Client: What is the target?

Consultant: It is a predicted flavodoxin from Methanocella, possibly one domain of a larger protein.

Client: Here is its sequence: MAHVLYYSMTGNTKKIAAAIAEELGAGAVSVKALARVPEEGLLFMGTGSYGDKPGEEMMKFIENNTFTGRKIALFGTSGSGQGKEVQVMAEALKRKGAIIIGSYYCKGKAFVVVNIGRPCKDDITAVRLFAREMAKLG

And here is the starting design, a 63-residue minibinder: MEEEEEEMEKIYKELAEMREEFYMFFKNKNSMSWSKEEYEMIKKGAIAFLEKLKKFKKLKKKQ

Backbone model:
């Protein structure tokens, strides 16, 4: 069983989360609506990037939950597309005992006019493949 | 008439979204650590913000 948890301010990361969820027959839920991490199963956790940091609500969710021994696949979207927000999440989750099994990141539309159209069809295709690969490892 | 009000509302929503993105970027990013790519992204965003603000002001003046 896989769970897809995300934080998205402008919709980019929500789009990626929906693609992962659809690929695996799972649901995607915003951490804004969730107090506790699901107790079992593979976790996909993703965020937008805000000055290279994850969304504050995602970081609070990580702080307020237990992740010891959990296998987690990470995802992110950002204007730069370099995945620094994923690196920060990975470090925080590892400090809580999580096992990071892989990550995916891509560009997303920023400031209305930067990277228009991202995440695009190719980004969605890539993340669907990522989701299937992670499901084999979980 | 209604087209202009819809356009104004759309532009205002875009300005608000951009303002939030600027806020979060500056809140979380040390100015001493900006990459060239980040500078260009912020510059493009700032130019777009000004252009949209000018358009919004013109449309509001017509009403």
């Amino acid at each position: 069983m896989a769970h897809v948890l995300y934080y998205s301010m402008t919709g980019n990361t929500k789009k990626i989360a929906a693609a992962i969820a659809e690929e695996l027959g799972a649901g995607a839920v915003s951490v804004k609506a969730l107090a506790r991490v699901p107790e079992e199963g593979l976790l996909f956790m993703g965020t937008g990037s805000y000055g290279d940091k994850p969304g504050e609500e995602m970081m609070k969710f990580i702080e307020n939950n237990t992740f010891t021994g959990r296998k987690i696949a990470l995802f992110g979207t950002s204007g730069s597309g370099q995945g620094k927000e994923v690196q920060v999440m990975a470090e925080a989750l590892k400090r809580k005992g999580a096992i990071i099994i892989g990550s995916y990141y891509c560009k997303g539309k920023a400031f209305v006019v930067v990277n228009i159209g991202r995440p695009c069809k190719d980004d969605i295709t890539a993340v669907r493949l990522f989701a299937r690969e992670m499901a084999k490892l979980g | 008439m209604e087209e202009e009000e819809e356009e104004m509302e759309k532009i205002y929503k875009e300005l608000a979204e951009m303002r939030e993105e600027f806020y979060m970027f500056f809140k979380n990013k040390n100015s001493m650590s900006w990459s060239k790519e980040e500078y260009e992204m912020i510059k493009k965003g700032a130019i777009a913000f000004l252009e949209k603000l000018k358009k919004f002001k013109k449309l509001k003046k017509k009403q």

Where is the site?

Consultant: Mostly on the target's loops: M9 and T10, Y50 to K53, G79, and A110 to V114, with E56 and K84 on helices. The binder faces it with two helices and the loop between them. All structures and outcomes here are computed, and none is measured in a laboratory.

Client: With the starting design as parent, what do the binder mutations E20→Q, K44→M and A48→I do?

Consultant: That design is inferior by the score. In the parent, E20 rests on target M9, while K44 and A48 on the second helix meet target V114 and V113. Greasier side chains might seem suited to valines, but the new design cannot be placed reliably, and no single mutation can be blamed.

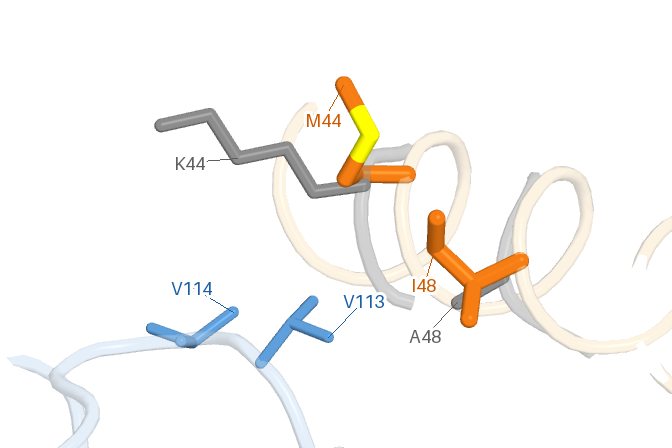
K44→M and A48→I near target V113 and V114, with old side chains gray, new ones orange and target residues blue. These views use one predicted model apiece and draw its polar contacts as dashes; the text counts only contacts that most of the models share.

Client: What about K29→Q?

Consultant: The score is essentially unchanged. K29, in the binder's loop, touches target G51 and forms a salt bridge with target D52. Neutral glutamine only grazes target G51 and K53. New hydrogen bonds, from binder S35 to target D52 and binder N28 to the backbone of target P54, may offset the lost bridge. The parent stays.

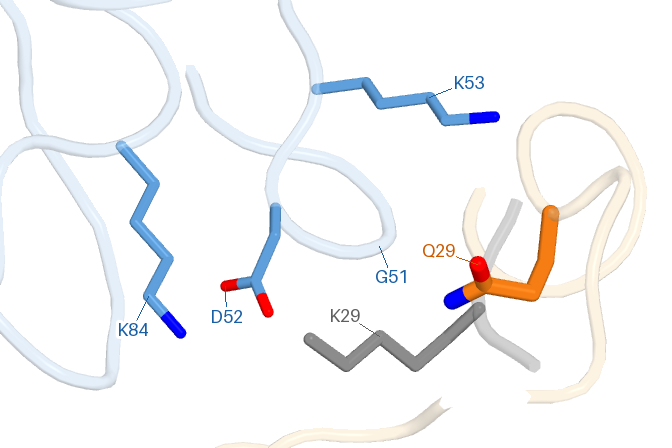
K29→Q beside target G51, D52, K53 and K84.

Client: And F22→A?

Consultant: By the score, it is inferior. The parent's F22 lies against target F111, and with alanine the binder's position is uncertain. A methyl group probably cannot replace the nonpolar surface that one aromatic ring offers another.

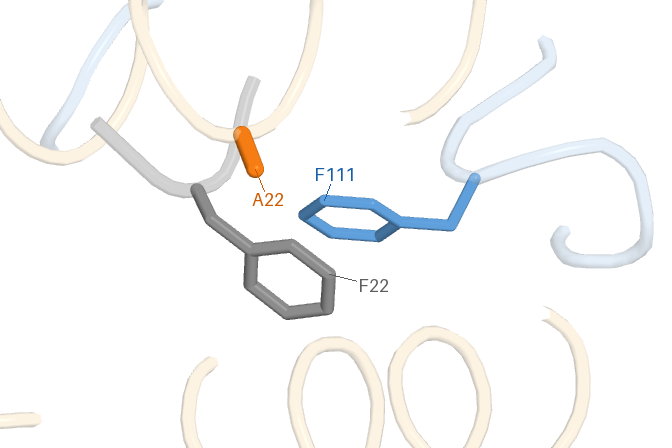
F22→A next to target F111.

Client: How do E14→A, E20→I and K52→I fare together?

Consultant: They give an inferior design by the score. Binder E14 packs against target V112 and E20 against target M9, while binder K52 just brushes target V112 and V113. All three become nonpolar, but without a dependable model of the complex their effects cannot be separated.

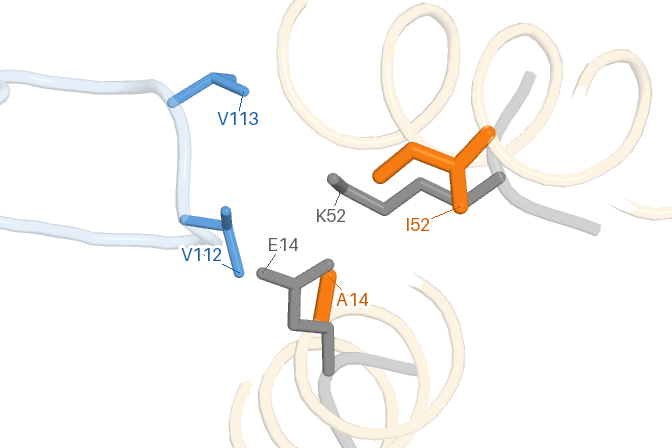
E14→A and K52→I near target V112 and V113.

Client: What happens with I47→K?

Consultant: It is level with the parent by the score and is not kept. I47 has no lasting contact with the target, which may explain the tolerance for a charge, though the lysine design's placement is doubtful.

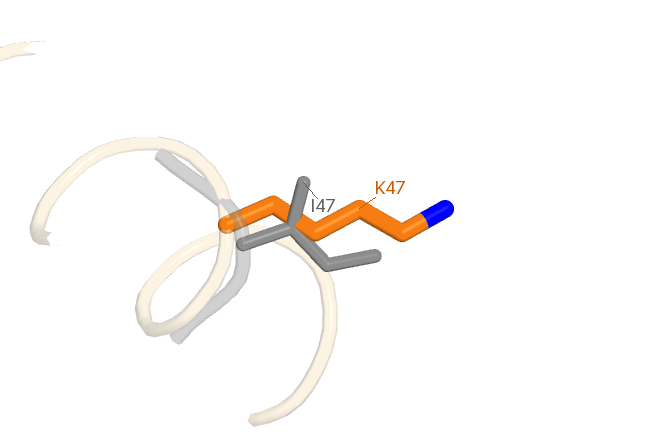
I47→K, with no target residue close enough to be drawn.

Client: Suppose we combine E37→A, M41→A and I42→V.

Consultant: The score rates that inferior. In the parent, E37 touches target S80, M41 spans target G79, F111 and V114, and I42 also meets target F111. Every mutation shortens a side chain, so lost packing is a plausible cause, but no clear arrangement emerges and none is tested alone.

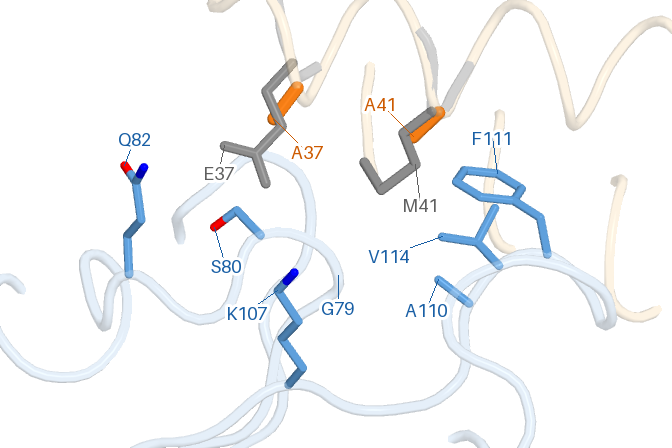
E37→A and M41→A, laid onto the parent's pose, near target G79, S80, F111 and V114.

Client: What does F25→Y do?

Consultant: It ties with the parent by the score. F25 lies on target G51, whose lack of a side chain lets a ring approach the backbone. Tyrosine keeps that contact and reaches target Y50, while binder N28 stops packing there. The trade seems even, and F25 stays.

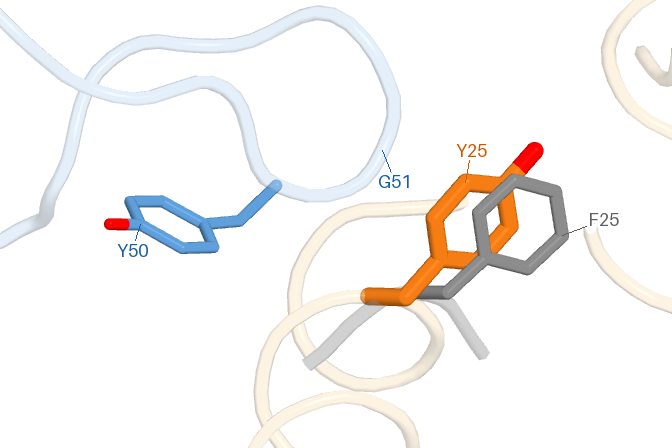
F25→Y beside target Y50 and G51.

Client: And N28→H?

Consultant: The score hardly moves, so N28 stays. Its amide hydrogen-bonds to the backbone of target Y50, and it packs against target Y50, G51 and K53. Histidine can also form hydrogen bonds, but this complex is too uncertain to say whether it does.

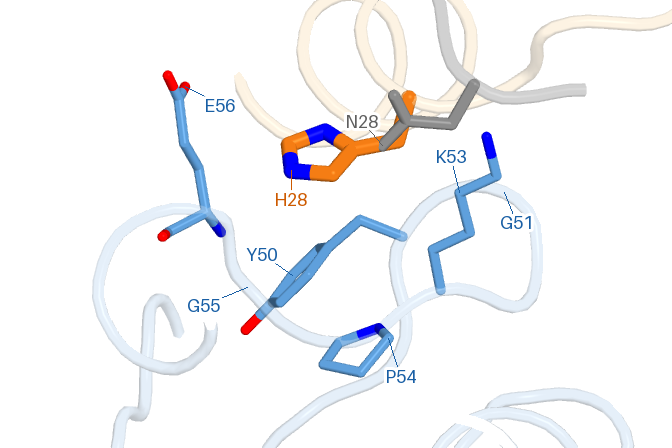
N28→H among target Y50, G51, K53 and E56.

Client: How about A46→M?

Consultant: This design is superior by the score and becomes the parent. Neither alanine nor methionine here touches the target consistently, and binder N28 loses its packing on target Y50, so the contacts do not explain the gain. An effect within the binder is possible.

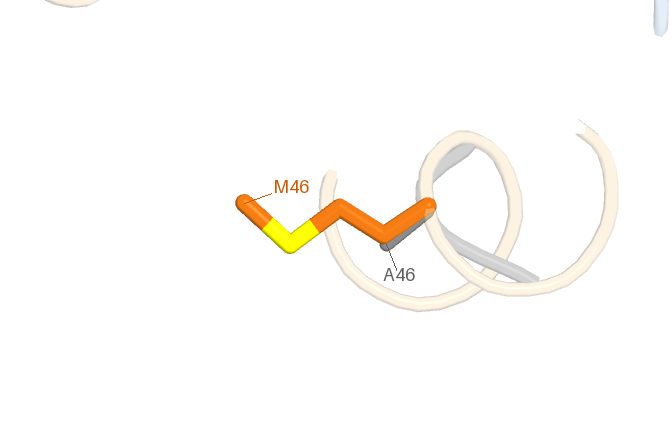
A46→M, with no target residue near enough to be shown.

Client: On that parent, what does E21→W do?

Consultant: It is far inferior by the score. Binder E21 fits among target M9, T10, A110 and F111 and hydrogen-bonds to the backbone of F111. Tryptophan is much bulkier and cannot accept that bond as a carboxylate does, which may be why the binder finds no settled position.

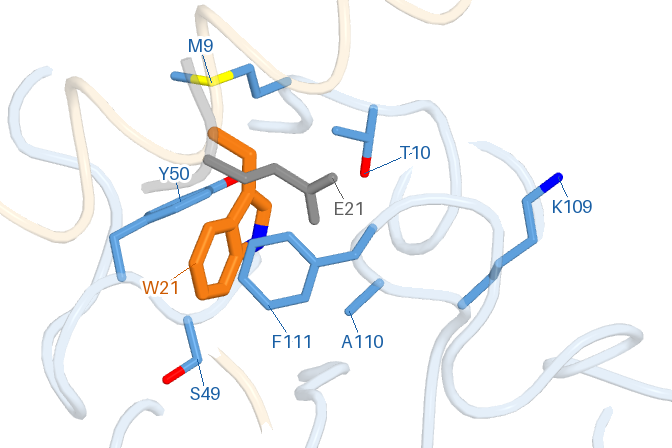
E21→W among target M9, T10, A110 and F111.

Client: And E21→D?

Consultant: By the score, that is far inferior too, with no trustworthy placement. Aspartate keeps the charge but is one carbon shorter, so it may fall short of the target F111 backbone. With the tryptophan result, this suggests that reach and shape matter, and charge alone is not enough.

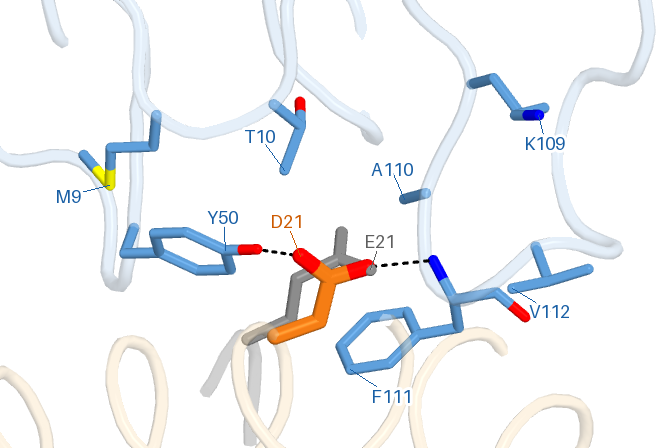
E21→D near target M9, T10, A110 and F111.

Client: What comes of E17→G?

Consultant: A far inferior design by the score. In this parent, E17 packs against target T10 and V112, one helical turn from binder E21. Glycine removes the side chain and tends to loosen a helix. Either could matter, and the model is too unsure to distinguish them.

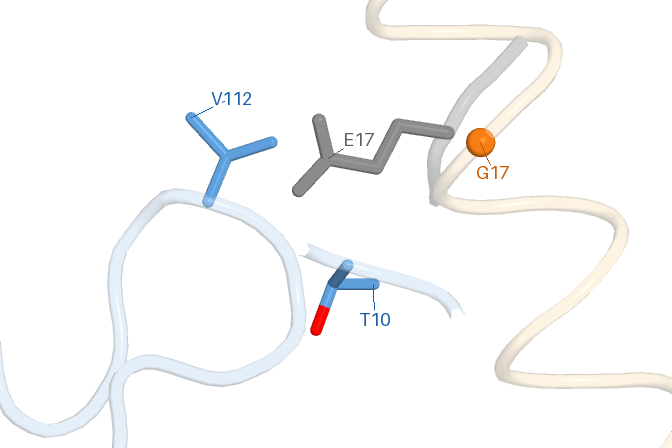
E17→G near target T10 and V112.

Client: What about E20→D?

Consultant: The score is about the same, and the parent stands. E20 packs on target M9, whereas the shorter aspartate scarcely reaches it, and binder N28 regains its packing on target Y50. Glutamate's contact with that methionine seems to contribute little.

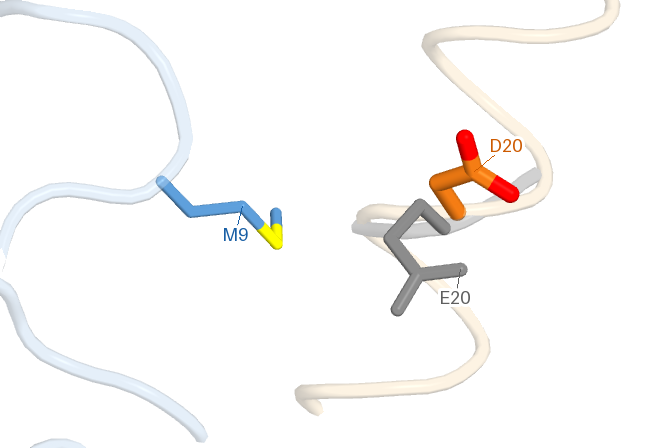
E20→D beside target M9.

Client: Now take E17→Q, E21→Q and K52→A together.

Consultant: The score puts them far inferior to the parent, and the pose is unresolved. The amides keep the length of the glutamates that meet target T10, F111 and V112 but lose their charge, and alanine shortens a lysine at the fringe. Binder position 21 is a suspect, given its single mutations, though this design does not isolate it.

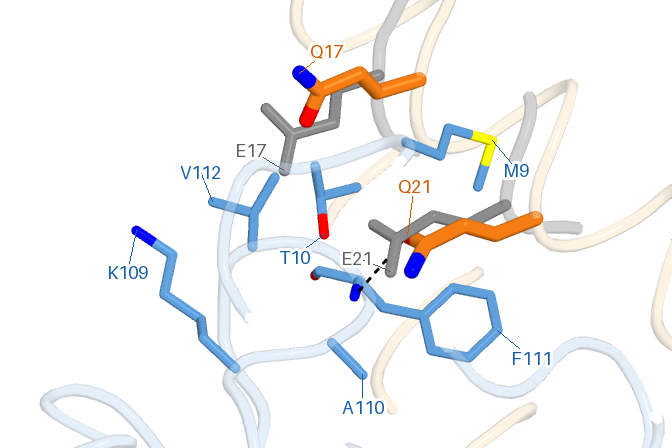
E17→Q and E21→Q near target M9, T10, F111 and V112.

Client: And E14→S, E20→K and E21→A?

Consultant: That combination is far inferior by the score. It shortens the side chain on target V112, reverses the charge beside target M9, and removes the group that bonds to the target F111 backbone. Losing that bond could be enough, but the new contacts are unknown and the causes are mixed.

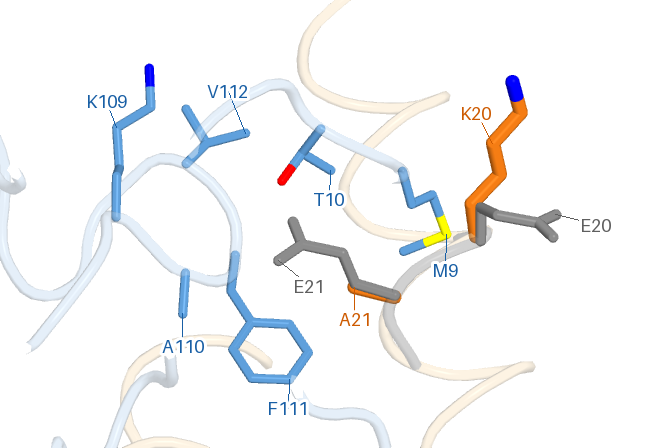
E20→K and E21→A, laid onto the parent's pose, near target M9, T10 and F111.

Client: What does G45→A do?

Consultant: It is far superior by the score and is carried forward. G45, in the second helix, only skims target F111 and V113. Alanine packs against F111, and binder N28 gains packing on target Y50 and G51. The added methyl probably fills a small gap by the ring, and alanine also suits a helix better than glycine.

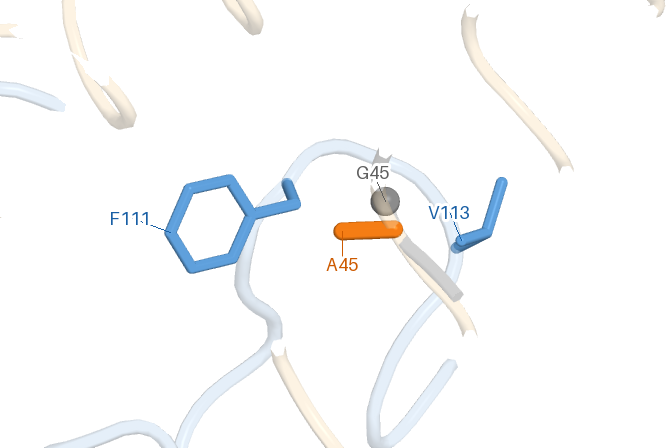
G45→A beside target F111 and V113.

Client: From there, how does E38→D fare?

Consultant: The score ranks it superior, making it the new parent. Binder E38 sits near target D52, a like charge, and so does D38. A shorter side chain might ease the repulsion, but the contacts do not establish that. Binder M24 gains a contact with target E56, while binder N28 loses packing on target Y50 and G51, and binder M41 on target G79.

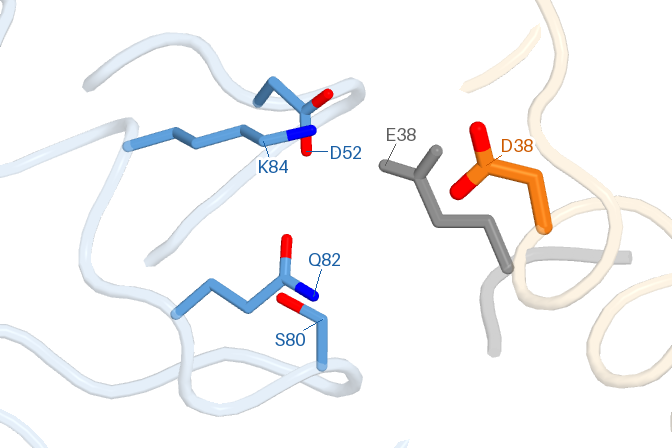
E38→D near target D52, S80, Q82 and K84.

Client: And E14→D?

Consultant: It is on a par by the score, so E14 remains. Both acids pack against target V112, suggesting that the exact length matters little here.

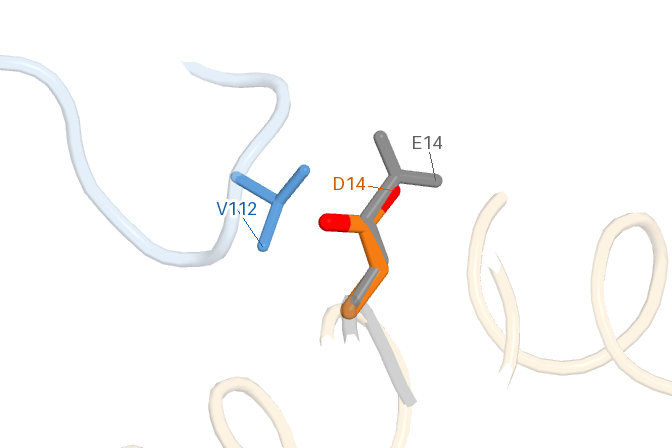
E14→D next to target V112.

Client: What about E20→M, M24→L and N30→P?

Consultant: Together they are superior by the score and are kept. M20 retains the contact with target M9, now with a nonpolar side chain. M24 touches target Y50 and E56, whereas L24 touches target Y50 and M9, plausibly forming a better hydrophobic patch. Neither N30 nor P30 holds a target contact, though proline may stiffen the loop. Binder N28 regains target G51, and binder D38 is no longer close to target D52. No mutation can take the credit alone.

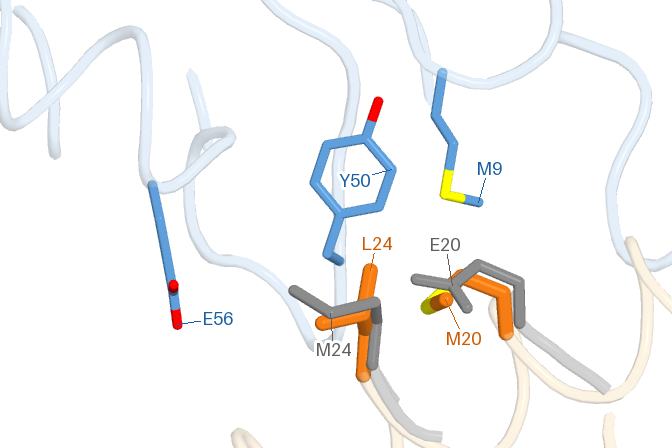
E20→M and M24→L near target M9, Y50 and E56.

Client: Which design is best overall?

Consultant: That one, carrying E20→M, M24→L, N30→P, E38→D, G45→A and A46→M. It is far superior to the start by the score, and its interface is predicted with confidence.

Its sequence is: MEEEEEEMEKIYKELAEMRMEFYLFFKNKPSMSWSKEDYEMIKKAMIAFLEKLKKFKKLKKKQ

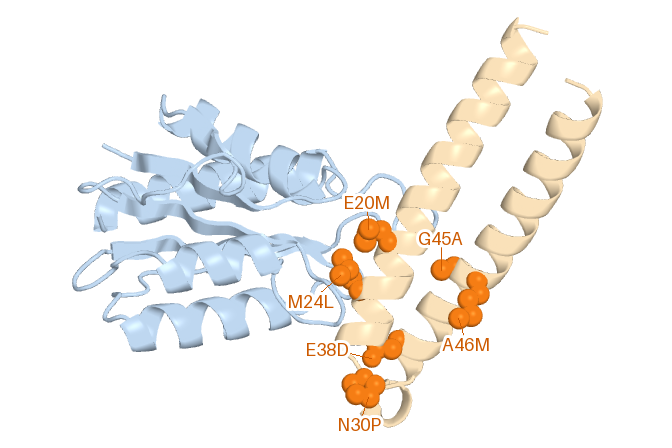
The whole final complex, with the target pale blue, the binder pale orange and side chains that differ from the start as orange spheres.

Client: So what does this target want from a binder?

Consultant: The predictions favor a nonpolar cradle for target F111, made by binder M18, F22, F25, M41, I42 and A45, with alanine much preferred to glycine at 45. They also favor glutamate at binder 21, bonded to that same target residue's backbone, and keeping binder E17 against target T10 and V112.

Around this core, binder M20 and L24 cover target M9, with L24 reaching target Y50, although their benefit appears only alongside P30. Binder N28 bonds to the target Y50 backbone, and binder K27 and K29 pair with target E56 and D52, though mutations at 28 and 29 leave the score level. Binder D38 and M46 are favored for less clear reasons.

The predictions argue against replacing binder E21, putting glycine at 17, cutting F22 to alanine, or trimming 37, 41 and 42 together. Nor do they reward extra hydrophobicity everywhere: both combinations that add it near target V112 to V114 are inferior by the score.